# Tuning a minibinder against TsaE

The target is TsaE from Defluviimonas, the ATPase subunit type 1 of the tRNA (adenosine(37)-N6)-threonylcarbamoyltransferase complex.

Target sequence: MTHAAQHSYKIQLTLPTEEATTHIASRISEMLTIGDTLLISGPIGAGKTHFCRTLIQSRLRSEGRMEEVPSPTFTLVQIYDLNNVEIWHADLYRVTNPDGVMELGLGDAFETAICLVEWPDRLGPEQPRSALSLEIAAGKGENSRVATFSASSPRWAPVFALLTTIQANLE

Starting binder sequence: SYEGYEVYLEETVKGDIVEFEAVIVNKKTGKVTPLKVEALKEFAEEAKETLLKMLKSFLEGNQ

Here is the predicted structure of the unmutated complex.
């Protein structure tokens, strides 16, 4: 029988420091390709934007670019081009109508770019089923976070293997 | 003013969405780097400010 559980990947990590979070974002950044989407959820202030910015900044630095990545507080999408690979950072907090999301071009971007989407529930049925989902919540310590990664596509199997290794080293 | 770069700025309106783009040309290498921001029209000023921040950061960090 084939069902979500047979292709279901899930791992939860307790990230005790900001450096641990940065390390994971950097390692995932290296593994992303065109057509990959990360859906990032969690309450306001949980660290979603920080994760996204760190991931993008790591990718920029790998290409020799040193610019900072600003928070998308009032923007819906910020787009970075790195050697003809676009990275879309979308923050859909202010979106009330899913049809407005389509005016942004996200539907096409899911297939032609790397997309990082905060507040992905605002996409409704437009969420790519092949995406990697990340839920971030505050942990017990001041800078501690609990990150839950999940996916139903075997595309992410190498990422889950990496996360398992990292989890074992965090003990 | 950052020597060695040419910068072209453009605003595009797509229904309720505004897009600001900076096209940065490195005069020495010819490399073209686009930066783009999209926002609801009601936040156009903030979106422009965000793009300009991205541009400034690029120019300062990539001498």
């Amino acid at each position: 029988m084939t069902h979500a559980a047979q292709h279901s990947y899930k791992i939860q990590l307790t990230l005790p420091t900001e450096e641990a979070t940065t390390h994971i974002a950097s390692r995932i950044s290296e593994m992303l390709t065109i057509g990959d989407t990360l859906l990032i959820s969690g309450p306001i202030g949980a660290g979603k934007t920080h994760f996204c910015r760190t991931l993008i900044q790591s990718r920029l630095r790998s290409e020799g670019r040193m610019e900072e990545v600003p928070s998308p507080t009032f923007t819906l999408v910020q787009i970075y081009d790195l050697n003809n690979v676009e990275i879309w950072h979308a923050d859909l907090y202010r979106v009330t109508n899913p049809d407005g999301v389509m005016e942004l071009g996200l539907g096409d971007a899911f297939e032609t770019a790397i997309c990082l989407v905060e507040w992905p529930d605002r996409l409704g049925p437009e969420q790519p089923r092949s995406a990697l989902s990340l839920e971030i919540a505050a942990g017990k310590g001041e800078n501690s976070r609990v990150a839950t990664f999940s996916a139903s596509s075997p595309r992410w199997a190498p990422v889950f293997a990496l996360l398992t290794t990292i989890q074992a080293n965090l003990e | 003013s950052y020597e060695g770069y040419e910068v072209y700025l453009e605003e595009t309106v797509k229904g309720d969405i505004v897009e600001f783009e900076a096209v940065i040309v490195n005069k020495k290498t010819g490399k073209v780097t686009p930066l783009k921001v999209e926002a609801l029209k009601e936040f156009a000023e903030e979106a422009k400010e965000t793009l300009l921040k991205m541009l400034k950061s690029f120019l300062e960090g990539n001498q």

All structures here are computed, and every effect on binding is predicted from them rather than measured.

## The binder's third strand and helix

The first change is Glu38Pro. Binder Glu38, in the third strand, makes backbone hydrogen bonds with the target's Leu76 and Val77 and rests against its Leu104. The design ranks lower than the start. Proline touches target Val77 and Ile79 but makes neither bond. It has no backbone NH to donate, which probably disrupts the pairing between binder and target strands.

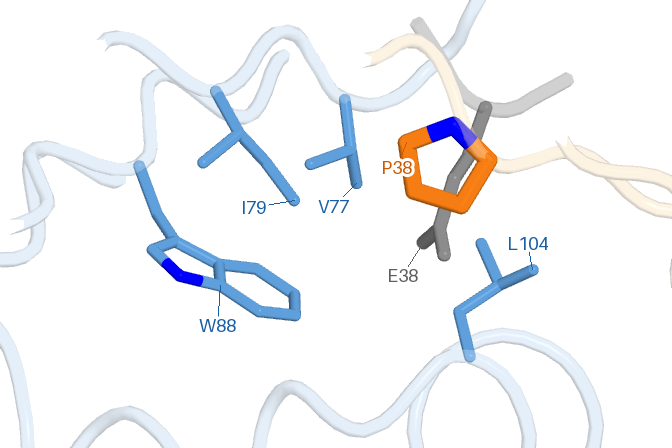
Glu38Pro beside target Val77, Ile79, Trp88 and Leu104, with the old side chain gray, the new one orange and target residues blue. Throughout, dashed lines are the polar contacts of just the one model drawn; the discussion ignores those that don't recur across predictions.

The starting design remains the current lead. Met54Ile alters a helix residue that lies against the target's Pro70, Gln78 and Tyr80. The modelled interface deteriorates sharply. Isoleucine keeps those partners and adds Met66, but further along the binder, Phe58 leaves target Arg65 and Asn62 loses its hydrogen bonds. A branched side chain may seat the helix differently from flexible methionine.

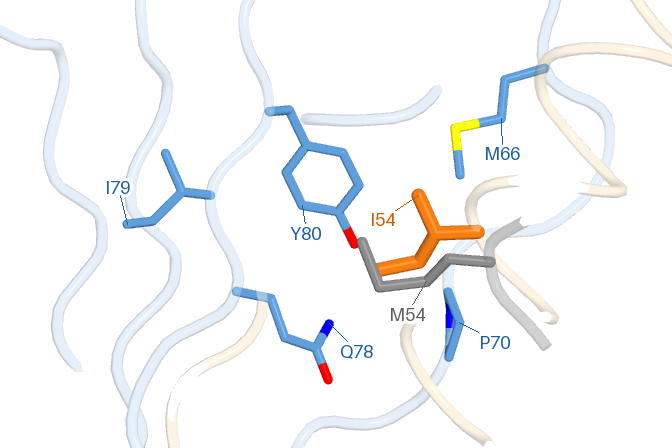
Met54Ile with target Met66, Pro70, Gln78, Ile79 and Tyr80.

Earlier in the helix, Glu46Ile replaces a glutamate that leans on the target's Phe74. This design ranks far lower, and the prediction cannot place the binder reliably. A hydrophobic residue might seem a natural partner for an aromatic ring, but there are no dependable contacts to explain the result.

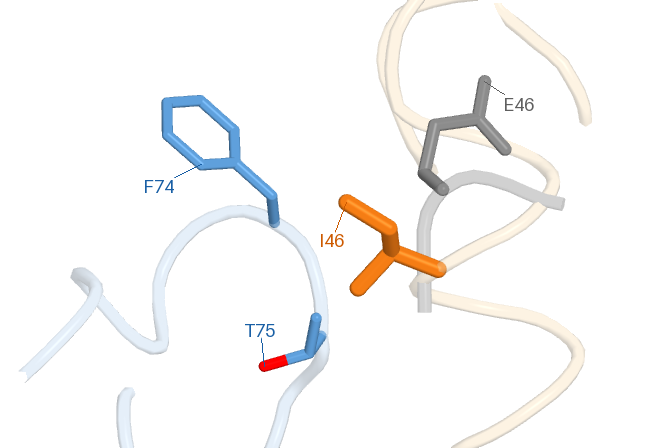
Glu46Ile near target Phe74 and Thr75.

Val37Lys returns to the third strand, where valine sits against the target's Thr75. The modelled interface deteriorates greatly, leaving the binding mode uncertain. A long, charged side chain may not fit in the space valine fills.

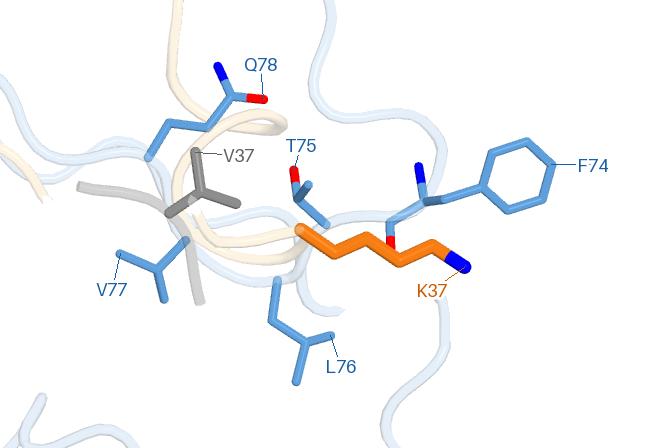
Val37Lys, overlaid on the earlier design's pose, with target Phe74, Thr75, Leu76, Val77 and Gln78.

Val37Leu puts a larger hydrophobic residue at the same contact with target Thr75. It too ranks far lower, again without a trustworthy placement. Charge alone therefore cannot explain both results. The site probably suits valine's compact size and the preference of its branched side chain for strands.

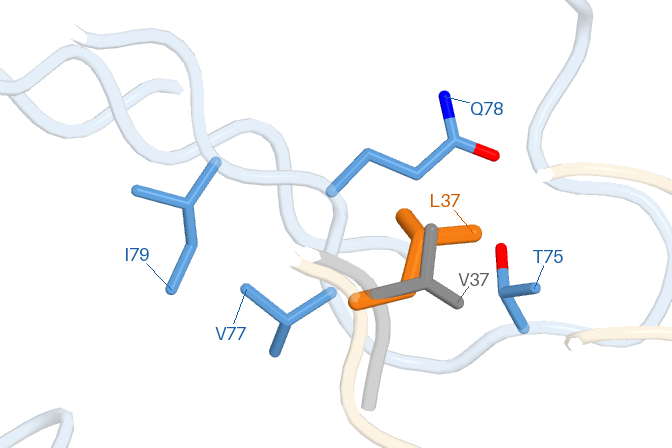
Val37Leu, overlaid on the earlier design's pose, with target Thr75, Val77, Gln78 and Ile79.

## Loops and strands around the interface

Asn62Asp lies in the binder's C-terminal loop, where asparagine touches the target's Arg65 and hydrogen-bonds to its Glu67 and the backbone of Met66. The design ranks lower. Aspartate only grazes Arg65 and loses both bonds, probably because it lacks the amide's hydrogen donor and brings negative charge toward Glu67.

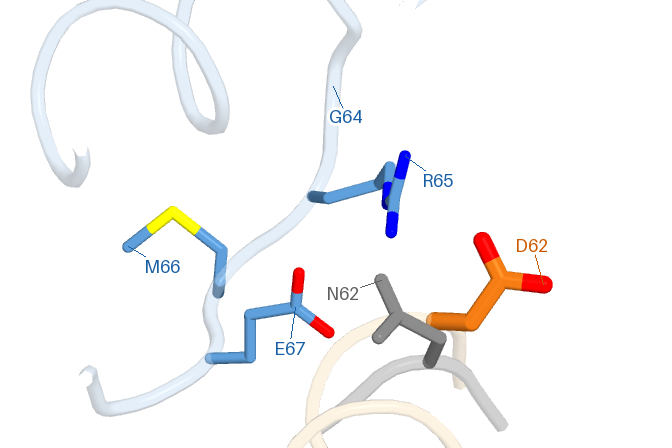
Asn62Asp with target Gly64, Arg65, Met66 and Glu67.

In the second strand, Ile17His replaces a residue nestled against the target's Leu104. The modelled interface deteriorates. Histidine still meets Leu104 and also reaches target Gly100, but its polar ring is probably a poorer match for leucine than an aliphatic side chain is.

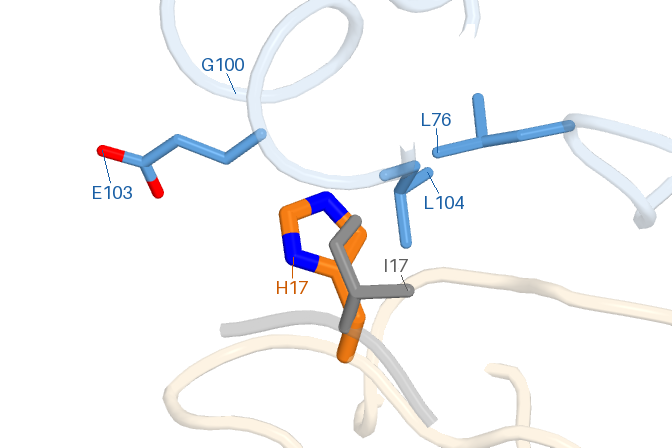
Ile17His with target Leu76, Gly100, Glu103 and Leu104.

Phe43Arg alters the loop before the helix, where phenylalanine contacts the target's Phe74 and Arg94. The design falls below the current lead. The new arginine stays against Phe74 but puts a positive charge beside Arg94, so repulsion is the likely cost.

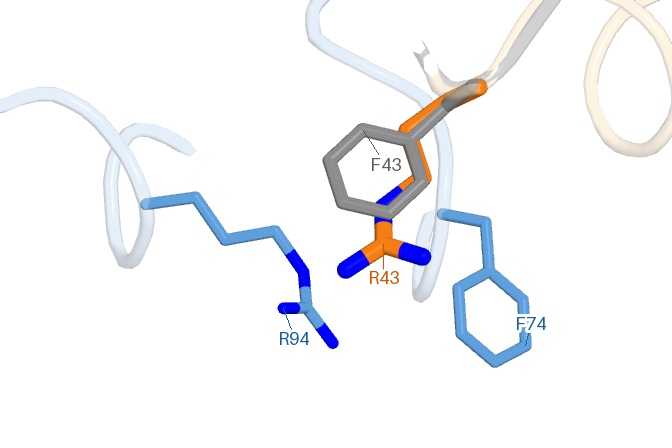
Phe43Arg with target Phe74 and Arg94.

Glu38Lys revisits the glutamate that pairs with target Leu76 and Val77 and touches Leu104. The modelled interface improves, and this design becomes the current lead. Lysine keeps the backbone bond to Val77, though not to Leu76, lies along the target's Ile79, Trp88 and Leu104, and hydrogen-bonds to the Leu104 backbone. Unlike proline, it retains a backbone NH, and its long hydrocarbon stem and amine tip seem to suit this patch. Elsewhere, binder Glu46 trades target Phe74 for a salt bridge with Arg94, and binder Phe43 also leaves Phe74.

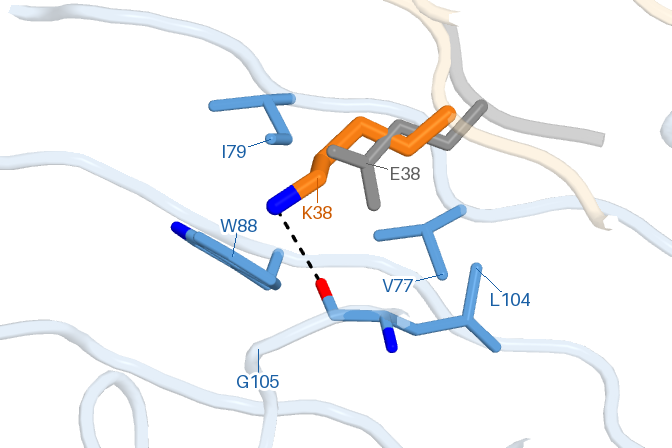
Glu38Lys with target Val77, Ile79, Trp88, Leu104 and Gly105.

With Lys38 in place, Tyr2Asp changes an N-terminal loop residue that makes no consistent contact with the target. The ranking is essentially unchanged, and the current lead keeps tyrosine. Aspartate also stays clear of the target, which probably explains the result, although a few contacts shift elsewhere.

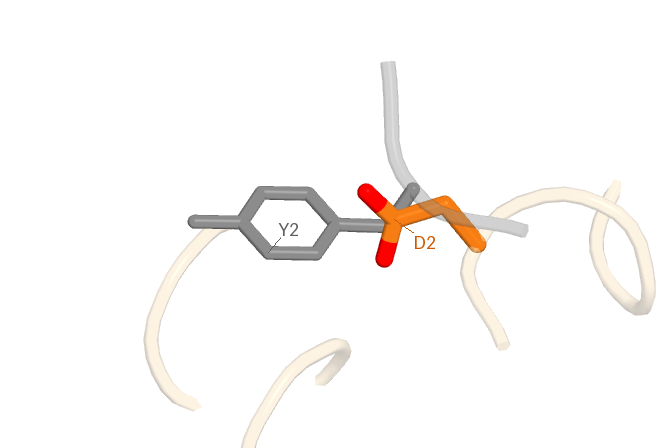
Tyr2Asp, with no target residue close enough to be drawn.

## The helix and the loop before it

Met54Lys again replaces the methionine lying against target Pro70, Gln78 and Tyr80. The design ranks far below the current lead. Lysine keeps Pro70 and forms a salt bridge with target Glu67, but gives up Gln78 and Tyr80. As with isoleucine, binder Phe58 loses target Arg65. The site seems to need a side chain that is both unbranched and nonpolar, and a salt bridge does not compensate.

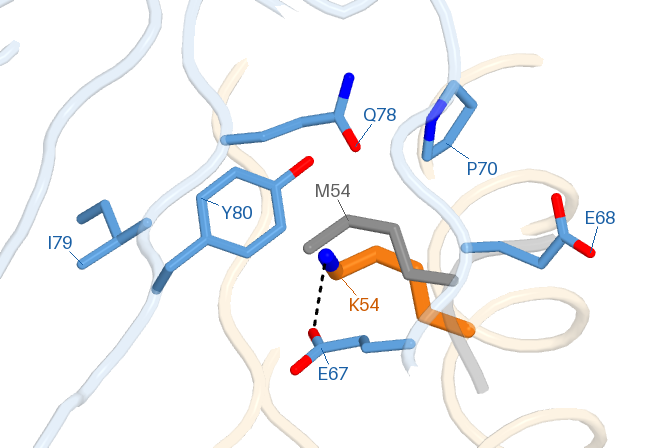
Met54Lys with target Glu67, Glu68, Pro70, Gln78, Ile79 and Tyr80.

One turn further along, Phe58Ile removes an aromatic ring that rests on the target's Arg65. The modelled interface deteriorates. Isoleucine touches target Glu67 instead, and binder Met54 loses its contact with Gln78. A flat ring probably offers arginine a better surface, perhaps through cation–π attraction.

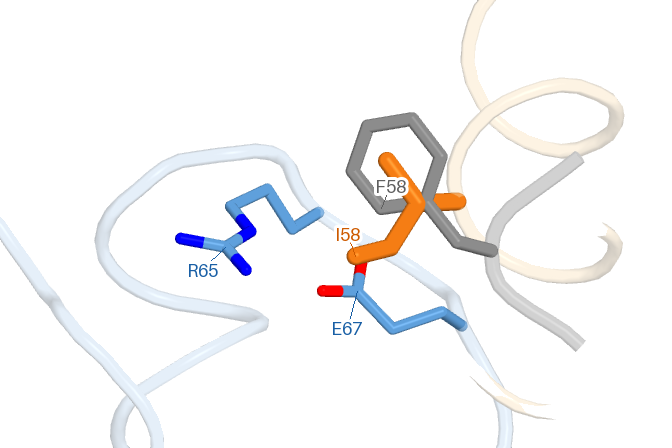
Phe58Ile with target Arg65 and Glu67.

Phe43Asp replaces the loop phenylalanine, which in the current lead touches only the target's Arg94. The design ranks higher and takes over as the current lead. Aspartate forms a salt bridge with Arg94, while binder Glu46 loses its own. Together with the lower ranking of arginine here, this suggests that charge matters more at position 43 than aromatic bulk.

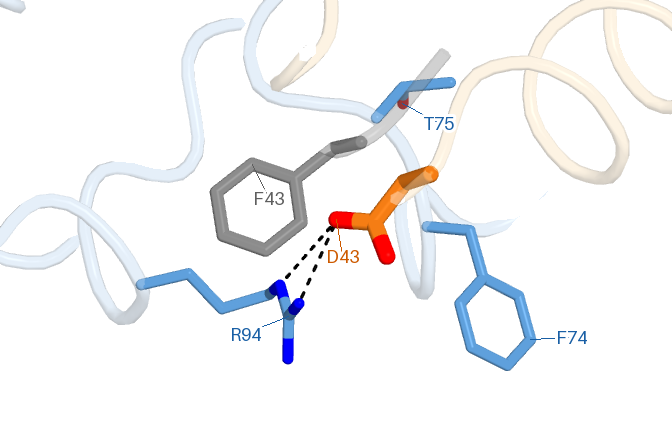
Phe43Asp with target Phe74, Thr75 and Arg94.

## The second and third strands

On the design carrying Lys38 and Asp43, Lys36Asn changes a third-strand residue that touches the target's Ile79 and pairs with it backbone to backbone. The modelled interface holds about level, and the change is not carried forward. Asparagine preserves both interactions, suggesting that this position works mainly through its backbone.

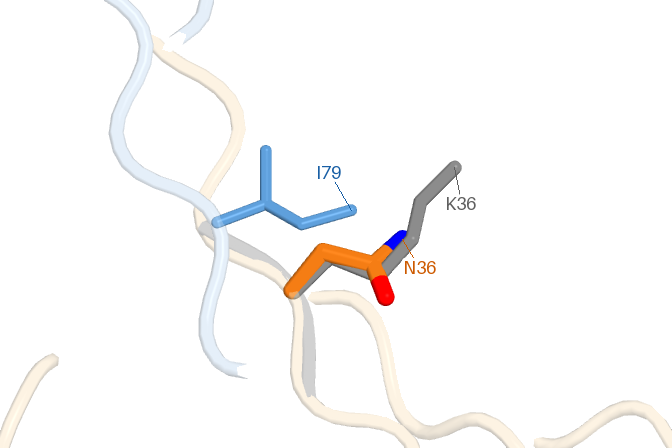
Lys36Asn with target Ile79.

Ile17Leu swaps the second-strand isoleucine, now touching target Glu103 and Leu104, for its isomer. The design ranks about the same, so isoleucine stays. Leucine keeps both contacts, although binder Asp16 moves away from Glu103. Either aliphatic shape appears to serve.

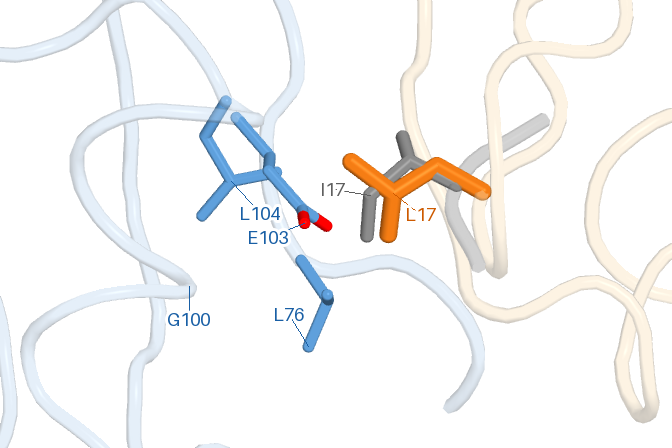
Ile17Leu with target Leu76, Gly100, Glu103 and Leu104.

Ile17Arg brings a positive charge to that same contact with target Glu103 and Leu104. The modelled interface deteriorates. Arginine touches Gly100 and Leu104 and hydrogen-bonds to the Gly100 backbone, but forms no salt bridge with Glu103, and binder Asp16 loses its hydrogen bond to that residue. As with histidine, a polar group seems less suitable here than a nonpolar one.

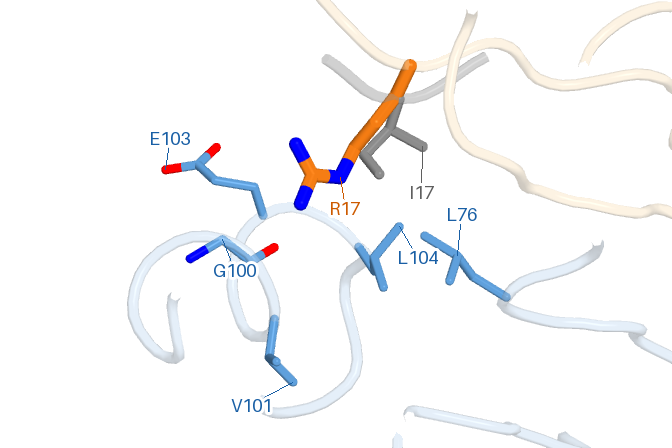
Ile17Arg with target Leu76, Gly100, Val101, Glu103 and Leu104.

## The whole interface

The best design overall is Glu38Lys/Phe43Asp. It ranks far higher than the start, and its interface is predicted with confidence.

Final binder sequence: SYEGYEVYLEETVKGDIVEFEAVIVNKKTGKVTPLKVKALKEDAEEAKETLLKMLKSFLEGNQ

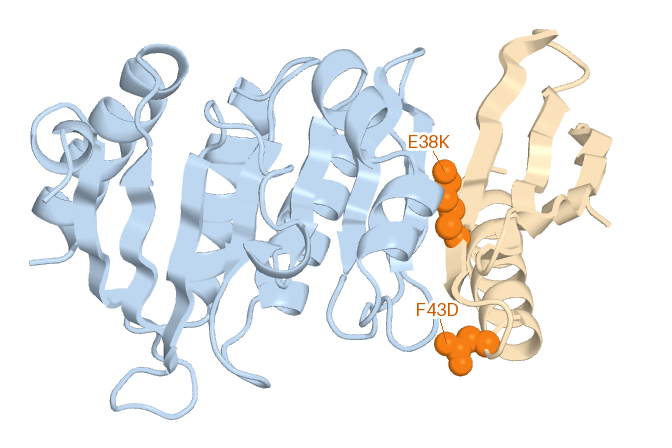
The final complex, with the target pale blue, the binder pale orange and the side chains that differ from the start as orange spheres.

The predictions favor a binder whose strand pairs with the target's Leu76, Val77 and Ile79 through the backbone at positions 36 and 38. Position 36 accepts lysine or asparagine, position 37 prefers compact valine against target Thr75, and position 38 does best with lysine reaching Trp88 and Leu104. Isoleucine or leucine at 17 also suits target Leu104. The target's Arg94 favors an acidic partner, and in the final model both binder Asp43 and Glu42 form salt bridges with it.

Along the binder's helix and tail, the predictions favor keeping Glu46 by target Phe74, flexible Met54 against Pro70 and Tyr80, aromatic Phe58 on Arg65, and the Asn62 amide bonded to Met66 and Glu67.

They disfavor proline in the paired strand, longer side chains at 37, histidine or arginine at 17, positive charge at 43 and aspartate at 62. Isoleucine at 46, 54 or 58 also ranks lower, as does lysine at 54, where a new salt bridge fails to make up for the packing lost.